An antibody Fv against a HicA family toxin

A histidine on one of the target's strands marks this site, a surface that also takes in loops and part of a helix. The target is a type II toxin-antitoxin system HicA family toxin from the PVC group, possibly one domain of it. Every structure and binding outcome here comes from a predictive model, and none from measurement.

Target: MVRRQAIFQTSLSRQREQKRPSTKGRQVLAALLRIGWTIKRQVGSHQLLEKAGWSDFVFAFHDREEIGPKMLSRIAKKTGLRPEDL

Starting Fv: VH: QVQLVQSGAEVKKPGSSVKVSCKASGGNLDNSLISWVRQAPGQGLEWMGGIFFQMGRTNYAQKFQGRVTITADESTSTAYMELSSLRSEDTAVYYCARLDFSQPDPSGSFISGFDIWGQGTTVTVSS VL: QSALTQPASVSASPGQSITISCTGTSSDVGQLKGVSWYQQHPGKAPKLLIFDVTKRPSGVSHRFSGSKSGNTASLTISGLQAEDEADYYCASFDSGDTIVFGTGTKVTVL

This is the structural model for those sequences.
Amino acid sequence: MVRRQAIFQTSLSRQREQKRPSTKGRQVLAALLRIGWTIKRQVGSHQLLEKAGWSDFVFAFHDREEIGPKMLSRIAKKTGLRPEDL
Amino acid sequence: QVQLVQSGAEVKKPGSSVKVSCKASGGNLDNSLISWVRQAPGQGLEWMGGIFFQMGRTNYAQKFQGRVTITADESTSTAYMELSSLRSEDTAVYYCARLDFSQPDPSGSFISGFDIWGQGTTVTVSS
Amino acid sequence: QSALTQPASVSASPGQSITISCTGTSSDVGQLKGVSWYQQHPGKAPKLLIFDVTKRPSGVSHRFSGSKSGNTASLTISGLQAEDEADYYCASFDSGDTIVFGTGTKVTVL
């Protein structure tokens, strides 16, 4: 838990130093789809995602919403998302 | 089948805070939005806010922004609602309710129902 | 935050049908996304009757049906019975992924 949060926080700090890093909901969702998640259902701007071998995951973020390092760490724990997938 | 069991009635003084619990039994809340809805005496239902249980992400009604805090404890399948700076008009029955994203709809369309409600918690704010 | 508008009360005799309207009253709720309907008897928690505009959960009588046209959703109770005497609420998402309840309708069985 703590190690994954630290890894994401460090990566996000480097993105800010380069002036235009953005980790928005649509970017995180796109990364989840690239690593094999698929949309099972959609509820407004929220999606229930599925992937074989994993429990279903509710992606509850708007496309333009900024997702911070603490929340990225929670997503990583539930989905296997890594900083390099973004 | 999942049931939501809420903590007991509370009597509070103006200016204090109240924290109400909502515990799931007979299942988990992993794919659920847990909402808090209150009902003042003789009044209608009023949505206060909710939490996506798995992620801990919250949304609050604008009226309660800054006074309400909703949290979740995955290990005990319990959601909490804390309302601060209580006033007499906060006297109400407070419900938790579940919206379950995992319920299948053959069409794959939007699922929008609170299918399970807690029994309600009466909060009385008086001097 | 606006409430969805419902009639304050509706009454009819046993065996008749009634319709309860639910109308969006602001731009935030004007499209009525994912409408649900709830029945509440005095002193009890609400019970889900209809979700996703038209769908009934298991155990809910086919006498309850839902529909939507434009900015108005409707709940119809056919074959009205004494136990249908209760308060009824609609709910919908608004544009901010928050939830808005209707003002509530008291149904009286004459």
């Amino acid at each position: 838990m703590v190690r994954r949060q630290a890894i994401f926080q460090t990566s996000l700090s480097r993105q800010r130093e380069q002036k235009r890093p953005s980790t928005k909901g649509r970017q995180v969702l796109a990364a989840l789809l690239r690593i094999g998640w698929t949309i099972k259902r959609q509820v407004g701007s929220h999606q229930l995602l599925e992937k074989a071998g994993w429990s279903d995951f509710v992606f509850a973020f708007h496309d333009r919403e900024e997702i911070g390092p603490k929340m990225l760490s929670r997503i990583a724990k539930k989905t296997g998302l890594r900083p390099e997938d973004l | 089948q999942v049931q939501l069991v809420q903590s007991g009635a509370e009597v509070k003084k103006p200016g204090s805070s109240v924290k109400v619990s909502c515990k799931a039994s007979g299942g988990n809340l992993d794919n659920s939005l847990i909402s808090w809805v209150r009902q003042a005496p003789g009044q209608g239902l009023e949505w206060m806010g909710g939490i996506f249980f798995q992620m801990g992400r919250t949304n609050y009604a604008q009226k309660f922004q800054g006074r309400v805090t909703i949290t979740a404890d995955e290990s005990t399948s319990t959601a909490y609602m804390e309302l601060s700076s209580l006033r007499s008009e906060d006297t109400a029955v407070y419900y938790c309710a579940r919206l379950d994203f995992s319920q299948p709809d053959p069409s794959g369309s939007f699922i929008s129902g609170f299918d399970i409600w807690g029994q309600g918690t009466t909060v009385t704010v008086s001097s | 935050q606006s409430a969805l508008t419902q009639p304050a009360s509706v009454s009819a005799s046993p065996g008749q049908s009634i319709t309860i309207s639910c109308t969006g009253t602001s731009s935030d709720v004007g499209q009525l996304k994912g409408v649900s309907w709830y029945q509440q008897h005095p002193g009890k928690a609400p019970k889900l009757l209809i979700f996703d505009v038209t769908k009934r959960p298991s155990g809910v009588s086919h006498r309850f049906s839902g529909s939507k046209s434009g900015n108005t959703a409707s709940l119809t109770i056919s074959g009205l019975q004494a136990e249908d005497e209760a308060d009824y609420y609609c709910a919908s998402f608004d544009s901010g992924d928050t939830i808005v309840f209707g003002t509530g309708t008291k149904v009286t069985v004459l």

H: and L: mark the binder's heavy and light chains, each numbered sequentially; residues without a prefix, such as that histidine, H46, are the target's. At the start, CDR-H2 lies across H46, F57, A60 and the helix bearing M71 and R74, while CDR-H3 and CDR-L3 meet V43. Each round mutates the best design so far, the parent, and is judged against it.

What does L:G34→Y do in CDR-L1? It is predicted to be harmless. The glycine has no steady contact, whereas tyrosine rests on V43 and hydrogen-bonds to the backbone of Q42. These additions bring no evident gain, and the parent stays.

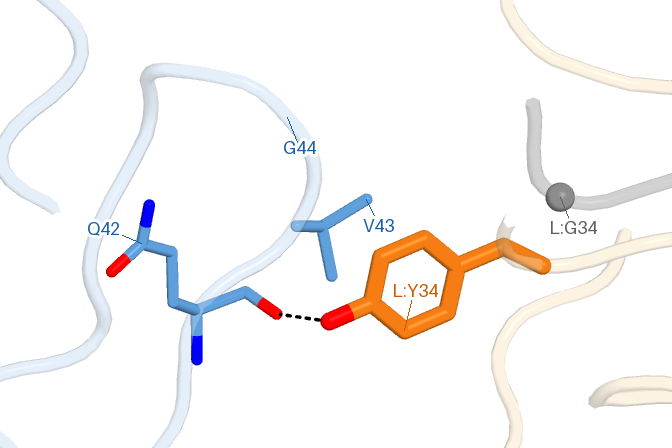
L:G34→Y beside Q42, V43 and G44, with the old side chain gray, the new one orange and target residues blue. Each close-up shows one of several predicted models, with close polar atoms joined by dashes; the text follows the consensus of the predictions, so the two can differ.

How does H:R57→K fare in CDR-H2? The swap is predicted to be helpful and joins the parent. Lysine keeps arginine's salt bridge with E65, its hydrogen bond to the A60 backbone and its packing on F61. It gives up a hydrogen bond to H46 and packing on A60, while H:F101 gains contact with H46. Perhaps the compact amine fits here more easily than a broad guanidinium.

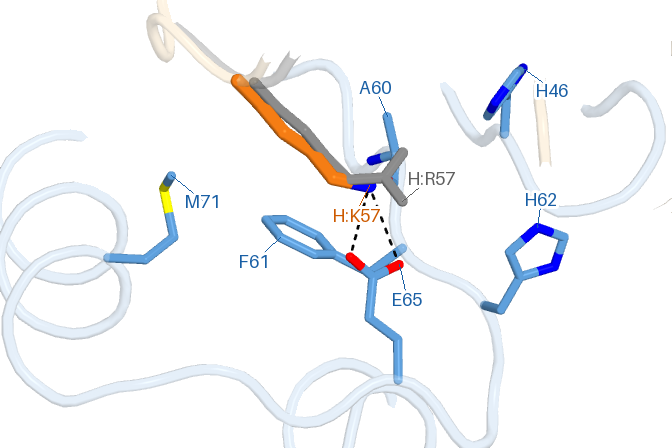
H:R57→K with H46, A60, F61, H62, E65 and M71.

What comes of H:F52→L, in the same loop? It is predicted to be harmless and is not kept. Leucine holds H46 and V58 but loses A60, and H:N31 gains a hydrogen bond to the D56 backbone. An aromatic ring seems optional here.

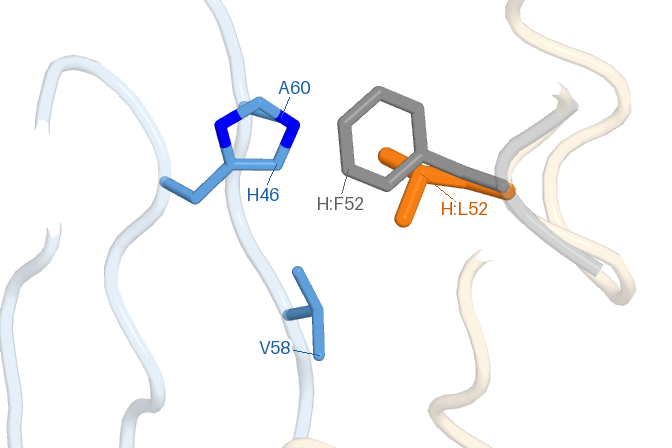
H:F52→L with H46, V58 and A60.

And H:G56→E, also in CDR-H2? The prediction is essentially unchanged, so glycine stays. It only grazes R74, while glutamate packs against that arginine and forms a salt bridge. The cost of taking both charges out of water may cancel the attraction.

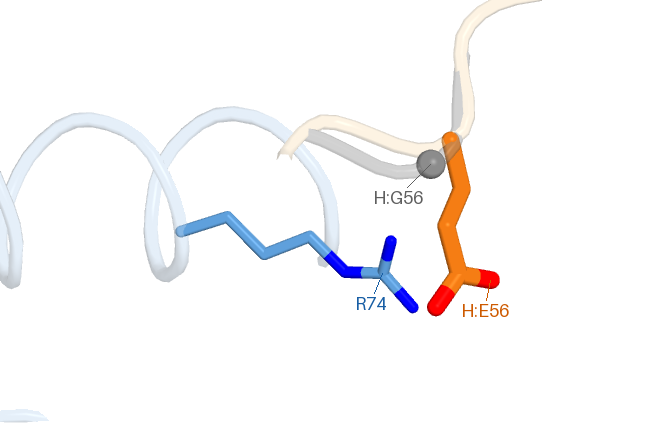
H:G56→E beside R74.

What happens with L:D97→S in CDR-L3? This is predicted to be harmless, and the parent stands. Aspartate hydrogen-bonds to S45 and H62 and touches both histidines, but lies near the like charge of E65. Serine makes just a hydrogen bond to H46, so lost contacts and relieved repulsion may balance.

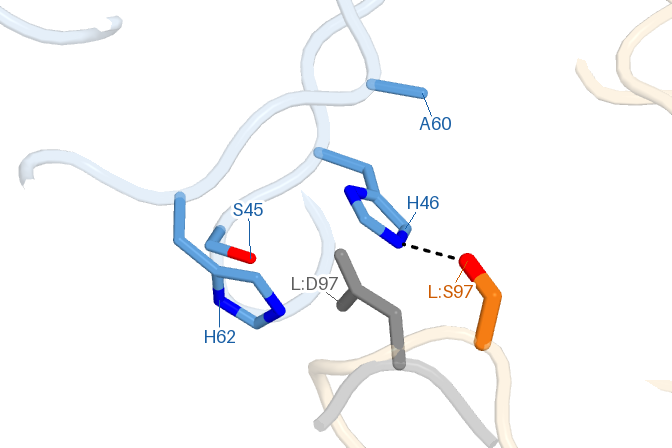
L:D97→S with S45, H46, A60 and H62.

Where does H:M55→I, in CDR-H2, lead? It is predicted to be helpful and is carried forward. Both residues pack on F57 and M71 and hydrogen-bond to R74 through their backbone. Isoleucine trades I75 for packing on R74, and H:Q54 now reaches F57. A stiffer, branched side chain may settle into this hydrophobic patch at less cost in flexibility.

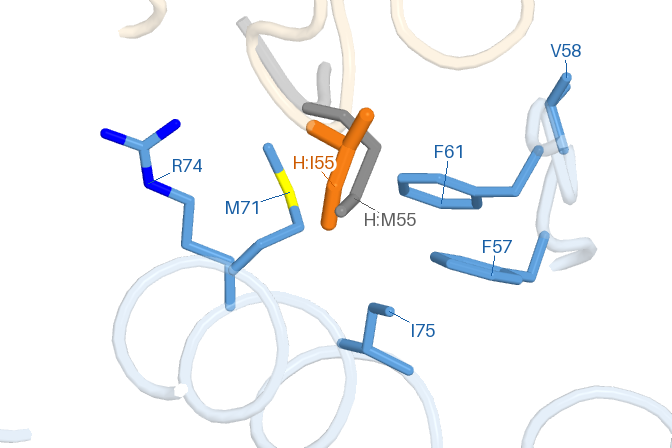
H:M55→I with F57, V58, F61, M71, R74 and I75.

What about H:I55→F + H:S109→E, the latter in CDR-H3? The pair is predicted to be very harmful and is dropped. Phenylalanine retains isoleucine's contacts and adds I75. Glutamate finds no steady partner where serine brushed R41, and H:F110 leaves V43. The ring may be too bulky, or the charge may disturb CDR-H3; this round cannot separate them.

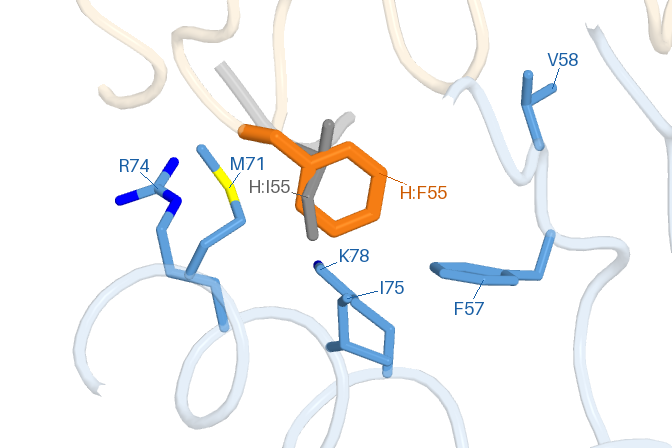
H:I55→F with F57, V58, M71, R74, I75 and K78.

Does L:F93→Y, in CDR-L3, change anything? It is predicted to be harmless, leaving the parent as it is. Neither ring holds a steady target contact in this comparison, so the hydroxyl apparently has little to do. H:F101 slips off H46 at no evident cost.

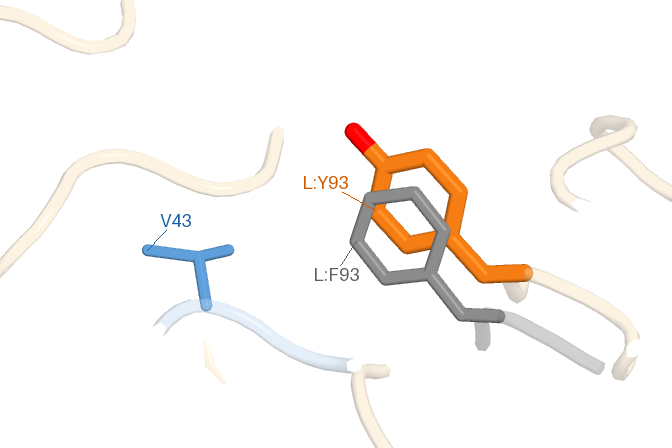
L:F93→Y near V43.

How does H:K57→Y turn out? It is predicted to be harmful, and lysine remains. Tyrosine still packs on F61 and M71, as the parent's lysine does. But the salt bridge with E65 becomes a hydrogen bond, and the bond to the A60 backbone disappears, suggesting that a hydroxyl cannot replace the charged amine.

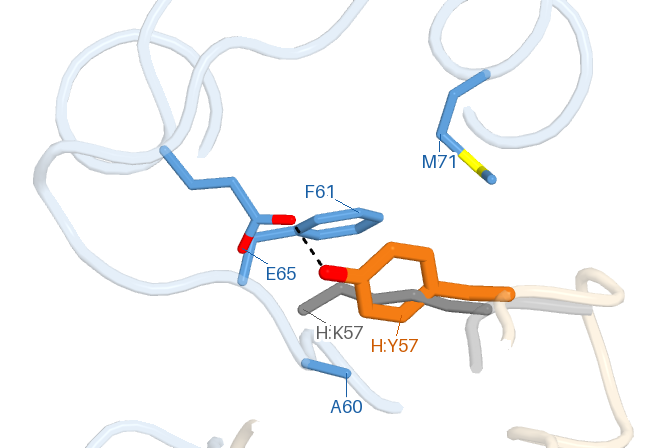
H:K57→Y with A60, F61, E65 and M71.

What follows from H:I55→Q + H:F110→Q, spanning CDR-H2 and CDR-H3? Together they are predicted to be strongly harmful and are discarded. H:Q55 keeps F57 and the backbone bond to R74, and adds a hydrogen bond to the V58 backbone, but stops packing on M71 and R74. H:Q110 only skims R41, Q42 and V43, where phenylalanine packed on V43. Lost hydrophobic contact at either position could be responsible.

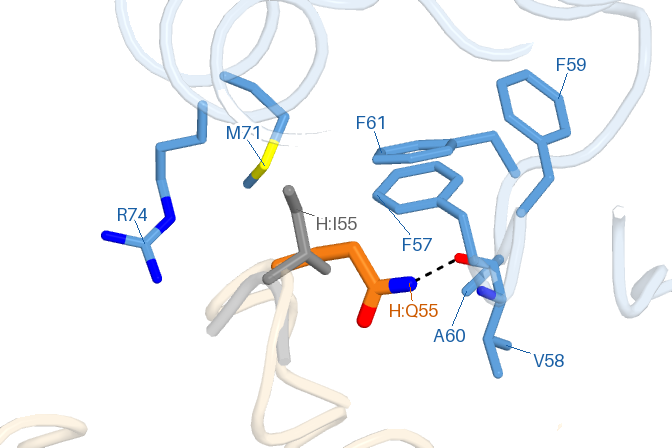
H:I55→Q with F57, V58, F59, A60, F61, M71 and R74.

And H:I55→K + H:K57→V? This combination is predicted to be severely harmful and is set aside. The model cannot place the binder reliably, so there are no new contacts to read. Plausibly a charge suits the F57 and M71 patch poorly, and valine cannot pair with E65, but neither mutation can be singled out.

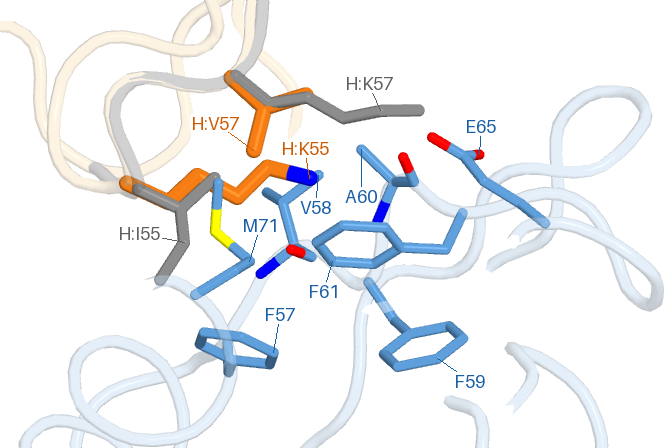
H:I55→K + H:K57→V, laid onto the parent's pose, with F57, V58, F59, A60, F61, E65 and M71.

What does H:K57→S do alone? It is predicted to be very harmful, so the parent is retained. Serine touches F61 but loses E65, M71 and the A60 backbone, and H:F101 again leaves H46. Lacking both charge and reach may explain why it fares worse than tyrosine.

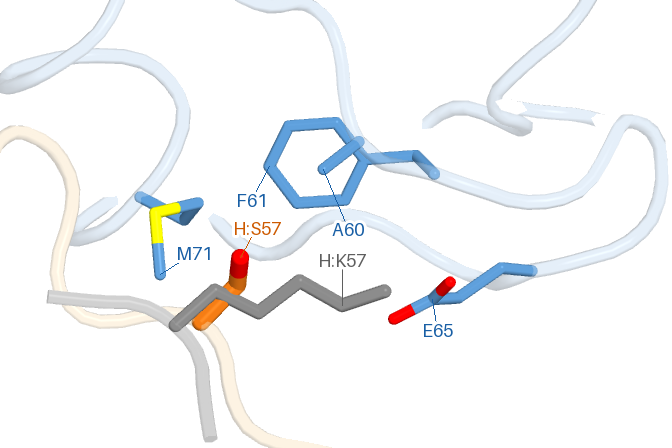
H:K57→S with A60, F61, E65 and M71.

How about H:S109→R in CDR-H3? It is predicted to be harmless and is not adopted. Arginine, like serine, merely brushes R41, so the like charges probably stay apart. H:F101 loses H46 here too, which argues that this contact matters little.

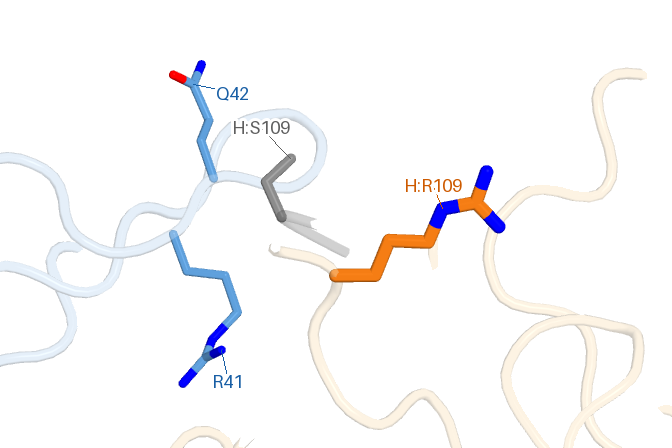
H:S109→R near R41 and Q42.

What is the effect of H:I111→Q, further along that loop? The predicted effect is neutral, and isoleucine stays. It has no steady target contact, and glutamine only grazes R41. This side chain seems to contribute little.

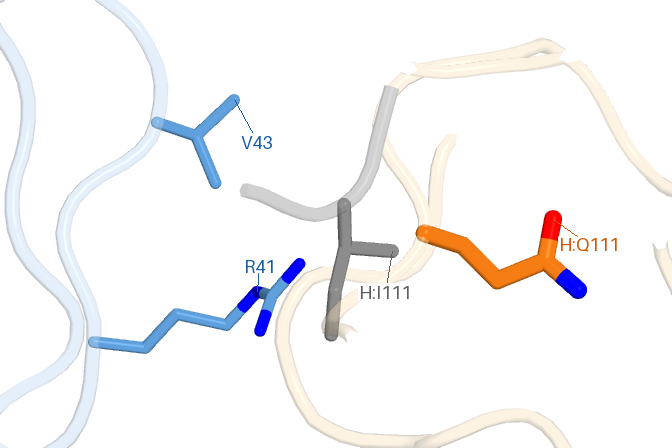
H:I111→Q near R41 and V43.

What do H:L99→F + L:G34→Y do, in CDR-H3 and CDR-L1? They are predicted to be helpful, and both enter the parent. Neither original residue has a steady contact. The phenylalanine only skims R41, while the tyrosine packs on V43 and G44 and hydrogen-bonds to the G44 backbone. H:F110 moves from V43 to K40, and both the H:I111 backbone and H:S112 gain hydrogen bonds to R41. The pair may reseat CDR-H3. The tyrosine alone was neutral, but on an earlier parent, so the credit cannot be divided.

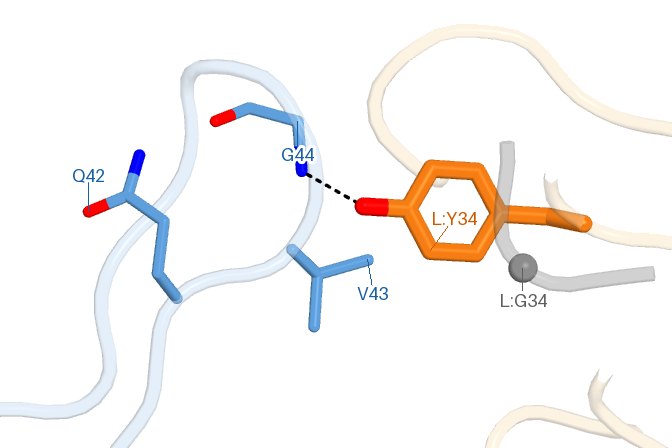
L:G34→Y with Q42, V43 and G44.

And what of H:I55→L + L:T98→R, the latter in CDR-L3? The two are predicted to be harmful and are left out. Leucine keeps F57, F61, M71 and the backbone bond to R74, adding packing on R74 and I75. Neither residue at L:98 has a steady contact. L:Y34 loses its packing on G44 but bonds to the Q42 backbone, and L:D97 gains a hydrogen bond to S45. These contacts do not explain the decline.

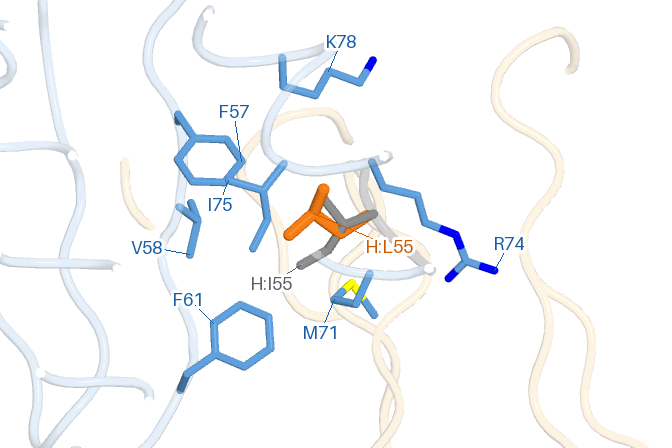
H:I55→L with F57, V58, F61, M71, R74, I75 and K78.

The best design overall carries H:M55→I + H:R57→K + H:L99→F + L:G34→Y. It is predicted to bind far better than the start, with a confidently modelled interface.

Final Fv: VH: QVQLVQSGAEVKKPGSSVKVSCKASGGNLDNSLISWVRQAPGQGLEWMGGIFFQIGKTNYAQKFQGRVTITADESTSTAYMELSSLRSEDTAVYYCARFDFSQPDPSGSFISGFDIWGQGTTVTVSS VL: QSALTQPASVSASPGQSITISCTGTSSDVGQLKYVSWYQQHPGKAPKLLIFDVTKRPSGVSHRFSGSKSGNTASLTISGLQAEDEADYYCASFDSGDTIVFGTGTKVTVL

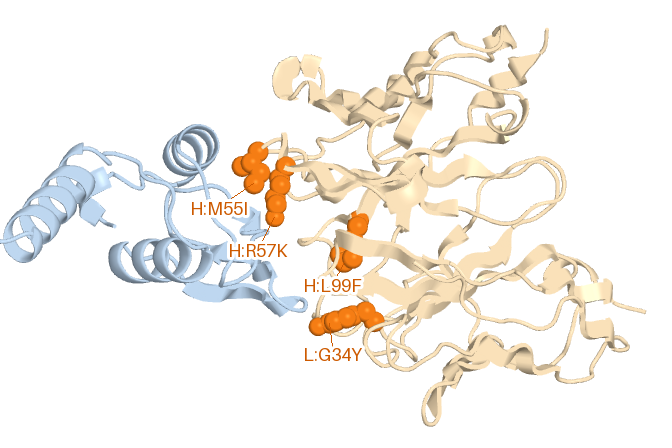
The final complex, with the target pale blue, the binder pale orange and side chains that differ from the start as orange spheres.

So what does this target want? The predictions favor a long, positively charged side chain at H:57, preferably lysine, to pair with E65 and bond to the A60 backbone. At H:55 they favor isoleucine against F57, F61 and M71. Around these, H:F52 and H:F101 cover H46, V43 and V58, though leucine also serves at H:52, and the framework residue H:E74 pairs with K78; H:F101 and H:E74 were never varied. The predictions also favor H:F99 with L:Y34, a combination in which CDR-H3 engages K40 and R41 and the tyrosine covers V43 and G44.

They disfavor uncharged replacements at H:57. Be wary of replacing H:I55 too: every such variant fared worse, though always alongside another mutation. Finally, an extra contact, even a salt bridge to R74, need not improve predicted binding.